The target is the transcription regulator PadR N-terminal domain-containing protein.

Target sequence: MHSQMLKGVLEGCILYIISQEEVYGYELSTKLNKYGFTFVSEGSIYPLLLRMQKEKLIEGTLKASSLGPKRKYYHVTDKGLEQLEEFKKSWGMVSTTVNNLLQGE

Starting binder sequence: SREEAREDVRDLKEGLRKARASLRRLQRRAARRDSPRVQRQIASERDAIAKLERLLQQARRLA

Predicted starting complex, target first:
């Protein structure tokens, strides 16, 4: 229940993070935890990334690393940017509506 | 495609390695000081590992 409510929000947040800079998947879990998403398990990120890649919202590029095997870095596609804009609008509306309800407004 | 499936296998193996390492860290933490929060984190990581294992099995069939 709790995790399903947040799944769409997590995807939007991931799109935002990747739109600001190219990221290696492991770094994404660290960045999410830094922003307060400490309830996101490290393993749960990878199925999300796989699905978003299959939906063509993000693309991965293998890059050489001096510290070991190649790392897959993600960047956002044009389709992903469109979905990010839709997420921003939807979140703005939902958050305002819910806050109004909970505050009696 | 088979090439796409092989890429998926690689990515899922990486995710599984990271998730298992995370689970081991959480289990060590629970052994020192257990809590409802740590147990929820362990359960969440186990669920993620199970999903990764299923996805990996699927990807291997297509590879």
């Amino acid at each position: 229940m709790h995790s399903q409510m947040l799944k769409g929000v997590l995807e939007g947040c991931i799109l935002y993070i990747i739109s600001q800079e190219e990221v290696y998947g492991y770094e994404l879990s660290t960045k999410l935890n830094k922003y307060g998403f400490t309830f996101v398990s490290e393993g749960s990120i990878y199925p999300l990334l796989l699905r978003m890649q299959k939906e063509k919202l993000i693309e991965g590029t293998l890059k050489a690393s001096s510290l070991g095997p190649k790392r897959k870095y993600y960047h956002v596609t044009d389709k992903g940017l469109e979905q990010l804009e839709e997420f921003k609008k939807s979140w703005g509306m939902v958050s305002t509506t819910v806050n109004n309800l909970l505050q009696g407004e | 495609s088979r090439e796409e499936a092989r890429e998926d296998v690689r990515d899922l193996k990486e995710g599984l390695r990271k998730a298992r390492a995370s689970l081991r860290r959480l289990q060590r933490r629970a052994a020192r000081r257990d809590s409802p929060r740590v147990q929820r984190q362990i359960a969440s990581e186990r669920d993620a590992i199970a999903k990764l294992e299923r996805l990996l099995q699927q990807a291997r069939r297509l590879a």

All structures and binding effects described here are computed predictions, not measurements.

What does Gly15→Asp do in the binder's first helix? It brings a large predicted loss. Gly15 lies just within reach of target Tyr46, and the mutant has no reliable bound position. There may be too little room here for a side chain, especially a charged one.

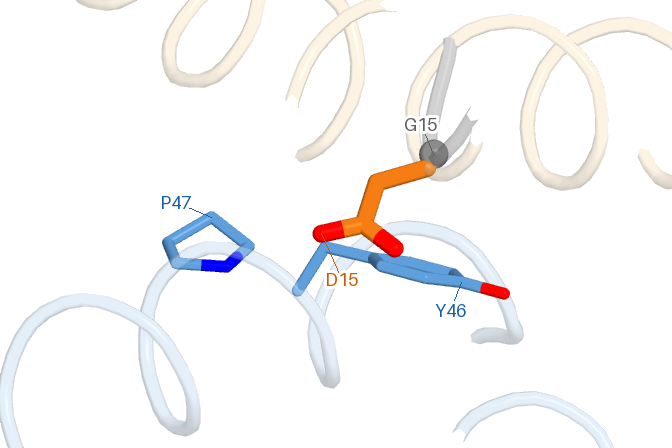
Gly15→Asp overlaid on the starting pose near target Tyr46 and Pro47, with the old residue gray, the new orange and the target's blue. Here and below, any dashes link polar atoms that lie close in one sampled model; a bond that most other predictions lack is treated as absent in the text.

How do Ala19→Gly, Ser22→Val and Leu55→Ala fare together? The mutant is predicted to bind far worse than the parent, the best design so far. The original residues meet target Gly43, Glu42 and Pro47, respectively. Glycine may loosen the helix and alanine may give up packing, but the mutant's placement is too uncertain to tell.

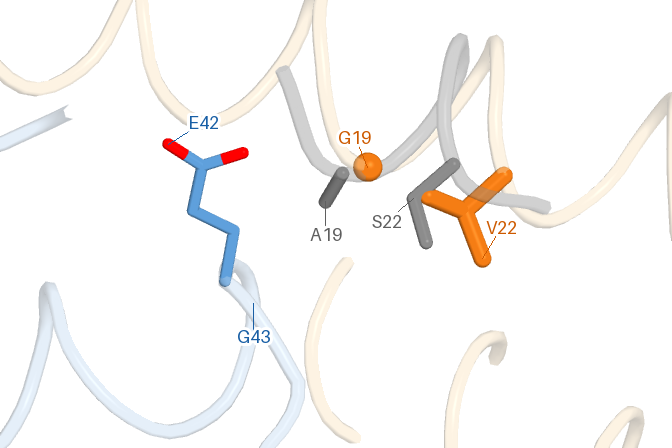
Ser22→Val and Ala19→Gly beside target Glu42 and Gly43.

What follows from Asp8→Glu, Ala48→Leu and Leu52→Arg? Predicted binding is sharply reduced, and no dependable complex emerges. In the parent, Asp8 pairs with target Lys54, while Ala48 and Leu52, on the second helix, lie against target Gly43. Larger side chains could crowd that close approach.

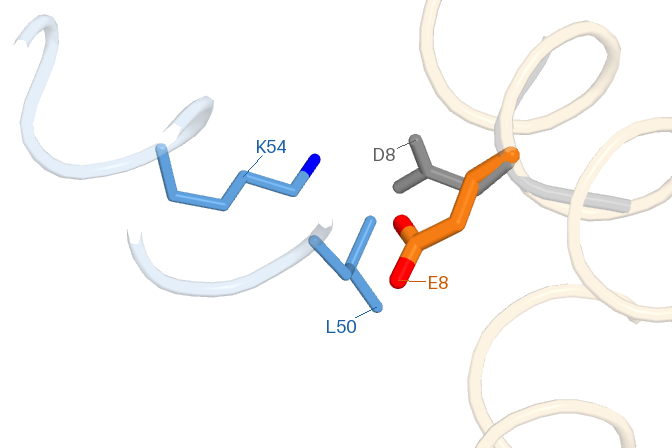
Asp8→Glu overlaid on the parent's pose near target Leu50 and Lys54.

What about Ser22→Asn alone? The predicted loss is large. Ser22 rests against target Glu42, and the mutant cannot be placed with confidence. Both side chains are polar, so serine's compact shape may matter.

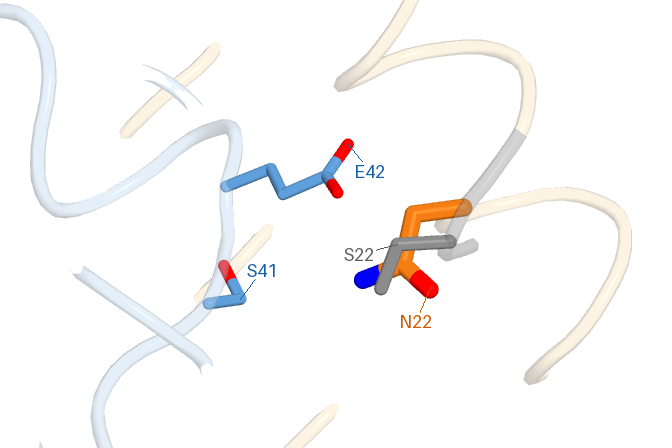
Ser22→Asn beside target Ser41 and Glu42.

How does the binder respond to Ala19→Glu, Glu45→Ile and Lys51→Glu? It is predicted to bind much worse, with no clear docking position. Glu51 could relieve repulsion from target Lys7, but isoleucine cannot reproduce Glu45's hydrogen bonds to the backbone of target Glu42 and Gly43. The edits' separate effects are unknown.

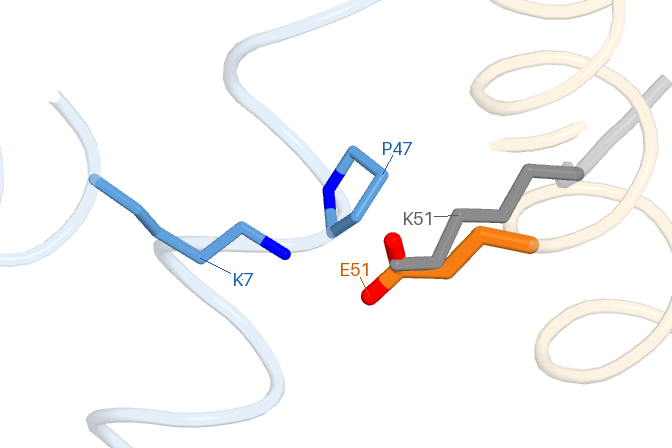
Lys51→Glu near target Lys7 and Pro47.

What happens with Arg37→Leu, Glu45→Ala and Ala48→Ser? Predicted binding falls steeply, and the complex becomes uncertain. Arg37 only grazes target Thr38, whereas Glu45 and Ala48 cover target Ser41 through Ser44. Losing Glu45's hydrogen bonds is again a possible cause.

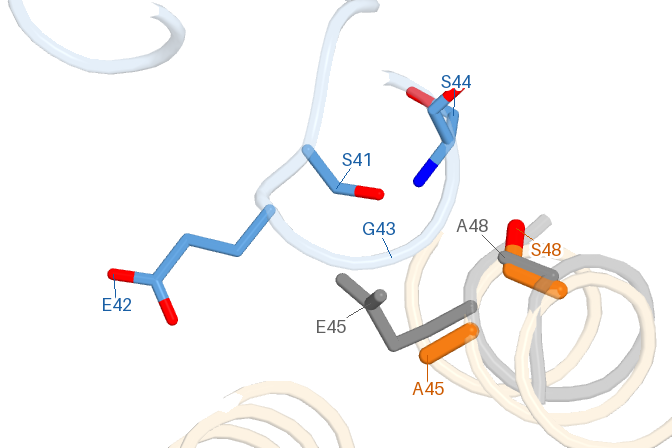
Ala48→Ser and Glu45→Ala along target Ser41 through Ser44.

What is the effect of Glu4→Val, Glu14→Asp and Arg25→Met? They cause a large predicted loss and leave the pose unresolved. Neutral residues cannot keep the salt bridges from Glu4 to target Lys54 and Arg25 to target Glu42. Aspartate may also be too short for Glu14's hydrogen bond to target Tyr24.

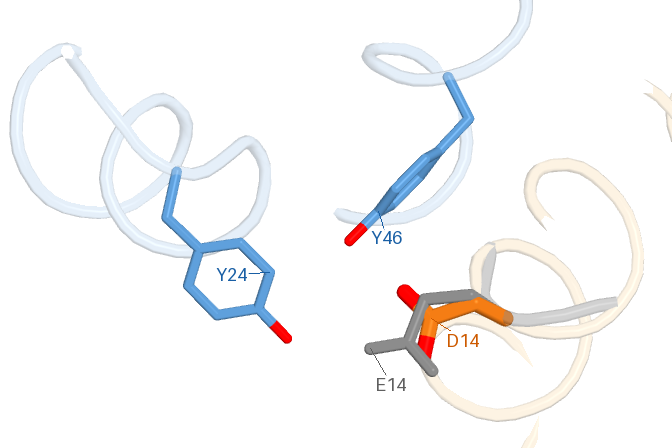
Glu14→Asp overlaid on the parent's pose near target Tyr24 and Tyr46.

How do Arg10→Tyr, Ser22→Arg and Arg25→Tyr compare with the parent? Predicted binding is greatly reduced. Tyr10 gains a hydrogen bond to target Lys70's backbone, and Arg22 still touches target Glu42, but Tyr25 gives up the salt bridge there. Binder contacts with target Tyr24, Ser44 and Tyr46 also go, and these losses may outweigh the new bonding.

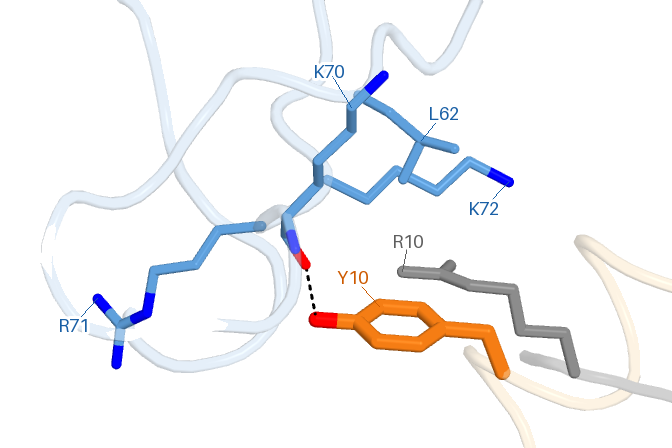
Arg10→Tyr near target Leu62 and Lys70.

What does Lys18→Phe do? It yields a predicted gain and becomes the parent. Lysine lies against target Tyr26 and Tyr46; phenylalanine keeps only Tyr26, and binder Glu14 loses its hydrogen bond to target Tyr24. These contacts do not explain the gain, though removing a positive charge near target Arg71 might.

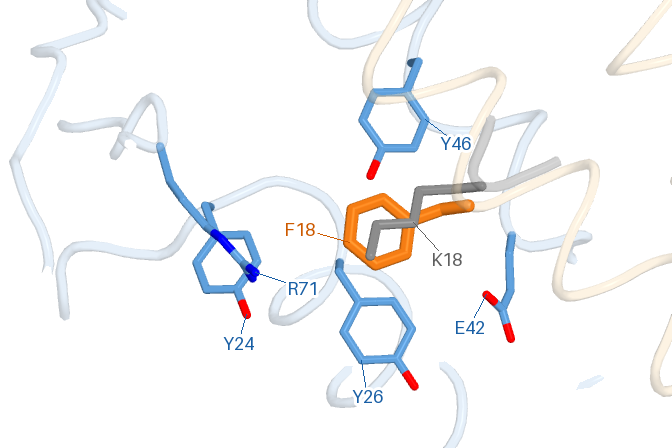
Lys18→Phe among target Tyr26, Tyr46 and Arg71.

And Ser44→Val, on the second helix? This mutant is predicted to bind worse. Either residue only brushes target Phe39 and Ser41. Binder Glu45 trades packing for a hydrogen bond with that serine, but the contacts offer no clear cause.

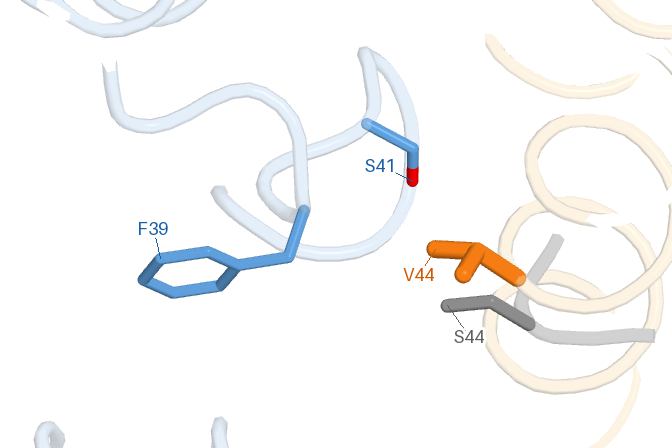
Ser44→Val beside target Phe39 and Ser41.

What if Phe18→Asp, Ser44→Val and Leu55→Met come together? Predicted binding is improved, and all three carry forward. Asp18 exchanges packing against target Tyr26 for a hydrogen bond to target Tyr46 and a salt bridge with target Arg71. Met55 keeps the contact with target Pro47, and Val44 stays peripheral. The new charge pairing is a plausible explanation, although it is not tested alone.

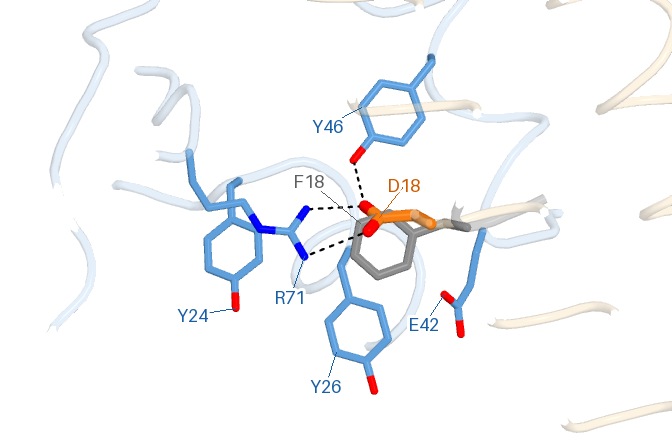
Phe18→Asp among target Tyr26, Tyr46 and Arg71.

How does Gly15→Asp fare in this parent? Again the predicted loss is large, with no trustworthy pose. Gly15 still skims target Tyr46, and the repeat supports the idea that aspartate fits poorly beside that ring.

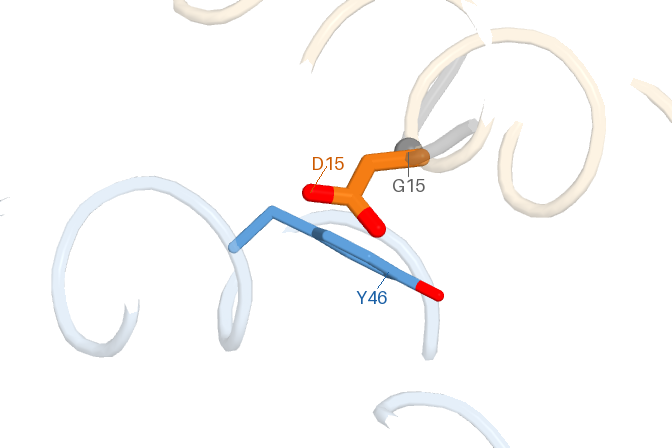
Gly15→Asp overlaid on the parent's pose near target Tyr46.

What does Glu45→Trp do by itself? The mutant is predicted to bind far worse. Glutamate's hydrogen bonds to target Ser41, Glu42 and Gly43 give way to packing against target Glu42, Gly43 and Tyr46. The binder sits differently, perhaps to accommodate the bulky ring.

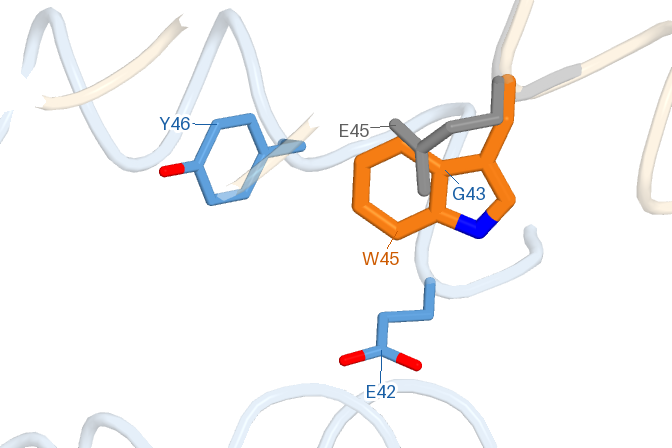
Glu45→Trp near target Glu42, Gly43 and Tyr46, with the parent overlaid on the mutant's pose.

What comes of Glu14→Asp, Ala19→Glu and Glu45→Asp? Predicted binding is strongly reduced, and the binder's position is in doubt. Shorter acids may fail to reach target Arg71 from position 14, or target Ser41 through Gly43 from position 45. Glu19 also adds bulk near target Gly43.

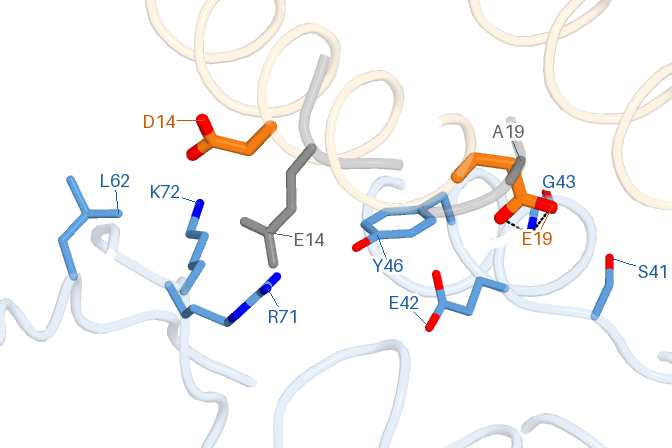
Glu14→Asp and Ala19→Glu near target Gly43, Tyr46 and Arg71.

How about Ser22→Thr, Glu45→Thr and Lys51→Phe? A large predicted loss follows, without a convincing complex. The parent's Ser22 and Lys51 touch target Glu42 and Pro47, respectively. Threonine is probably too short to replace Glu45's hydrogen bonds, though any of the edits could contribute.

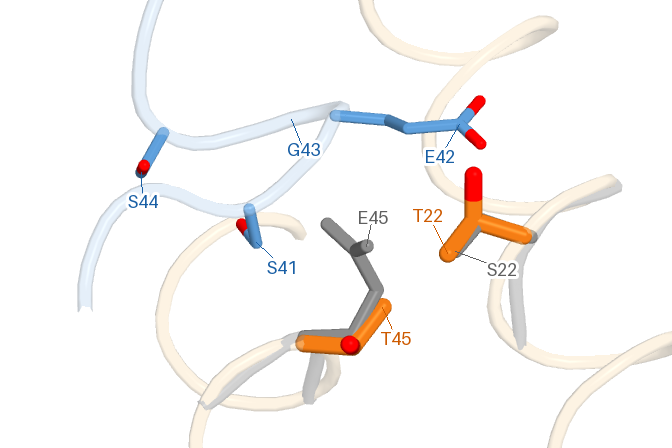
Glu45→Thr and Ser22→Thr overlaid on the parent's pose along target Ser41 through Ser44.

What do Asp8→Val, Glu14→Thr and Gly15→Ile change? Predicted binding is much reduced. Val8 still touches target Leu50, but the salt bridges from Asp8 to target Lys54 and Glu14 to target Arg71 disappear. Ile15 presses against target Glu42 and Tyr46, while binder Asp18 loses its hydrogen bond to that tyrosine. The added packing seems a poor substitute for these polar links.

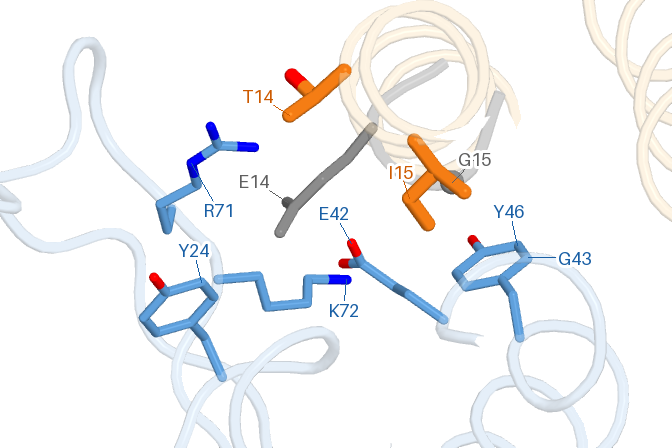
Glu14→Thr and Gly15→Ile near target Glu42, Tyr46 and Arg71.

What results from combining Arg40→Gln, Glu45→Trp and Ala48→Gly? The mutant is predicted to bind better and becomes the parent. Gln40 picks up a contact with target Phe39. Trp45 lies along the target's Phe39, Val40 and Ser41 loop and hydrogen-bonds to target Glu42, which loses its salt bridge with binder Arg25. Gly48 touches the target more lightly than alanine does. Since tryptophan alone gives a predicted loss, glycine may be making room for it, though Gln40 could also matter.

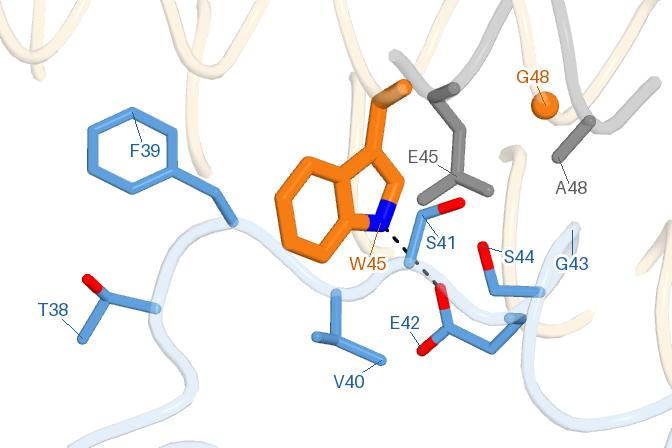
Glu45→Trp and Ala48→Gly along target Thr38 through Ser44.

Where do Arg10→Leu, Ser22→Ala and Arg25→Asp lead? They give a predicted loss. Position 10 lets go of target Leu62, and hydrogen bonds vanish from Ser22 to target Glu42, Arg25 to target Tyr26 and Asp18 to target Tyr46. This thinner polar network may account for the result.

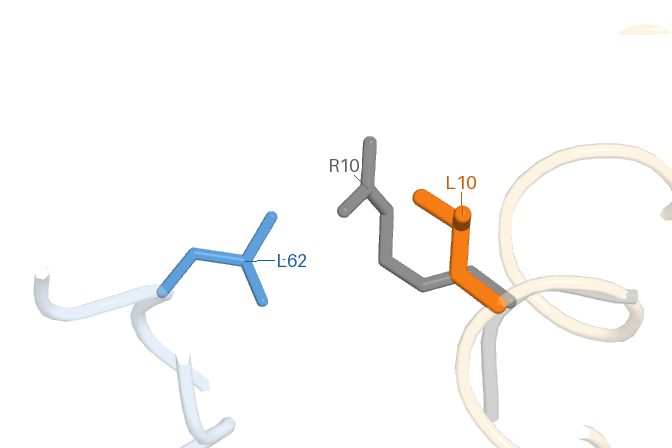
Arg10→Leu beside target Leu62.

What happens with Gln40→Ala, Lys51→Arg and Leu52→Pro? Predicted binding is reduced. Binder positions 40, 41 and 45 all lose their packing against target Phe39, and Arg51 leaves target Pro47 to sit near the like-charged target Lys7. Pro52 retains leucine's contacts with target Gly43 and Pro47 but may distort the helix.

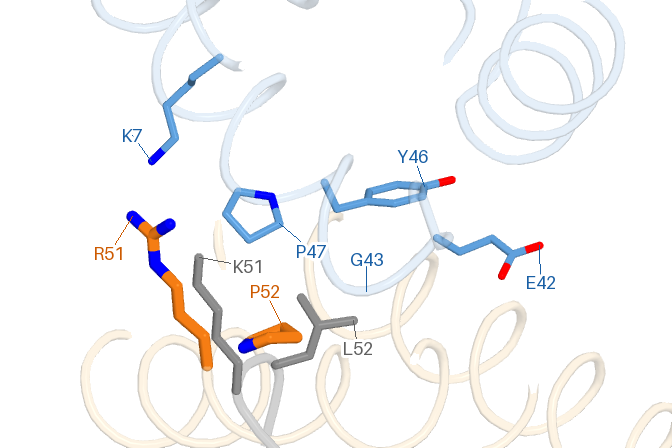
Leu52→Pro and Lys51→Arg near target Lys7, Gly43 and Pro47.

The best design overall carries Lys18→Asp, Arg40→Gln, Ser44→Val, Glu45→Trp, Ala48→Gly and Leu55→Met. It is predicted to bind far better than the start, with a confidently modelled interface.

Final binder sequence: SREEAREDVRDLKEGLRDARASLRRLQRRAARRDSPRVQQQIAVWRDGIAKLERMLQQARRLA

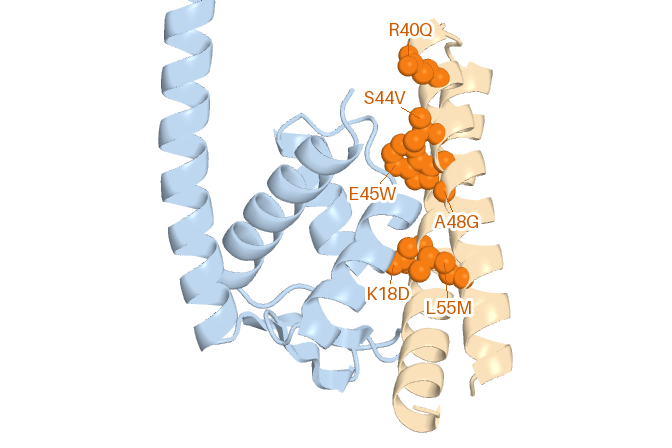
The final complex, with the target pale blue, the binder pale orange and side chains that differ from the start as orange spheres.

Against this target, the predictions favor an acidic face on the binder's first helix: Asp8 for target Lys54, Asp11 for target Lys72, and Glu14 and Asp18 for target Arg71 and Tyr46. They also favor keeping Gly15 small, with Ser22 and Arg25 supplying hydrogen bonds to target Glu42 and Tyr26.

On the second helix, they favor covering target Phe39 with Arg37, Gln40, Gln41, Val44 and Trp45, and placing nonpolar Leu52 and Met55 against target Pro47. Tryptophan at 45 is favored in the company of Gln40 and Gly48, and disfavored alone. Aspartate at 15 and asparagine at 22 are the clearest choices to avoid. With less certainty, because the edits come in groups, the predictions also discourage removing the first helix's salt bridges or putting proline into the second helix.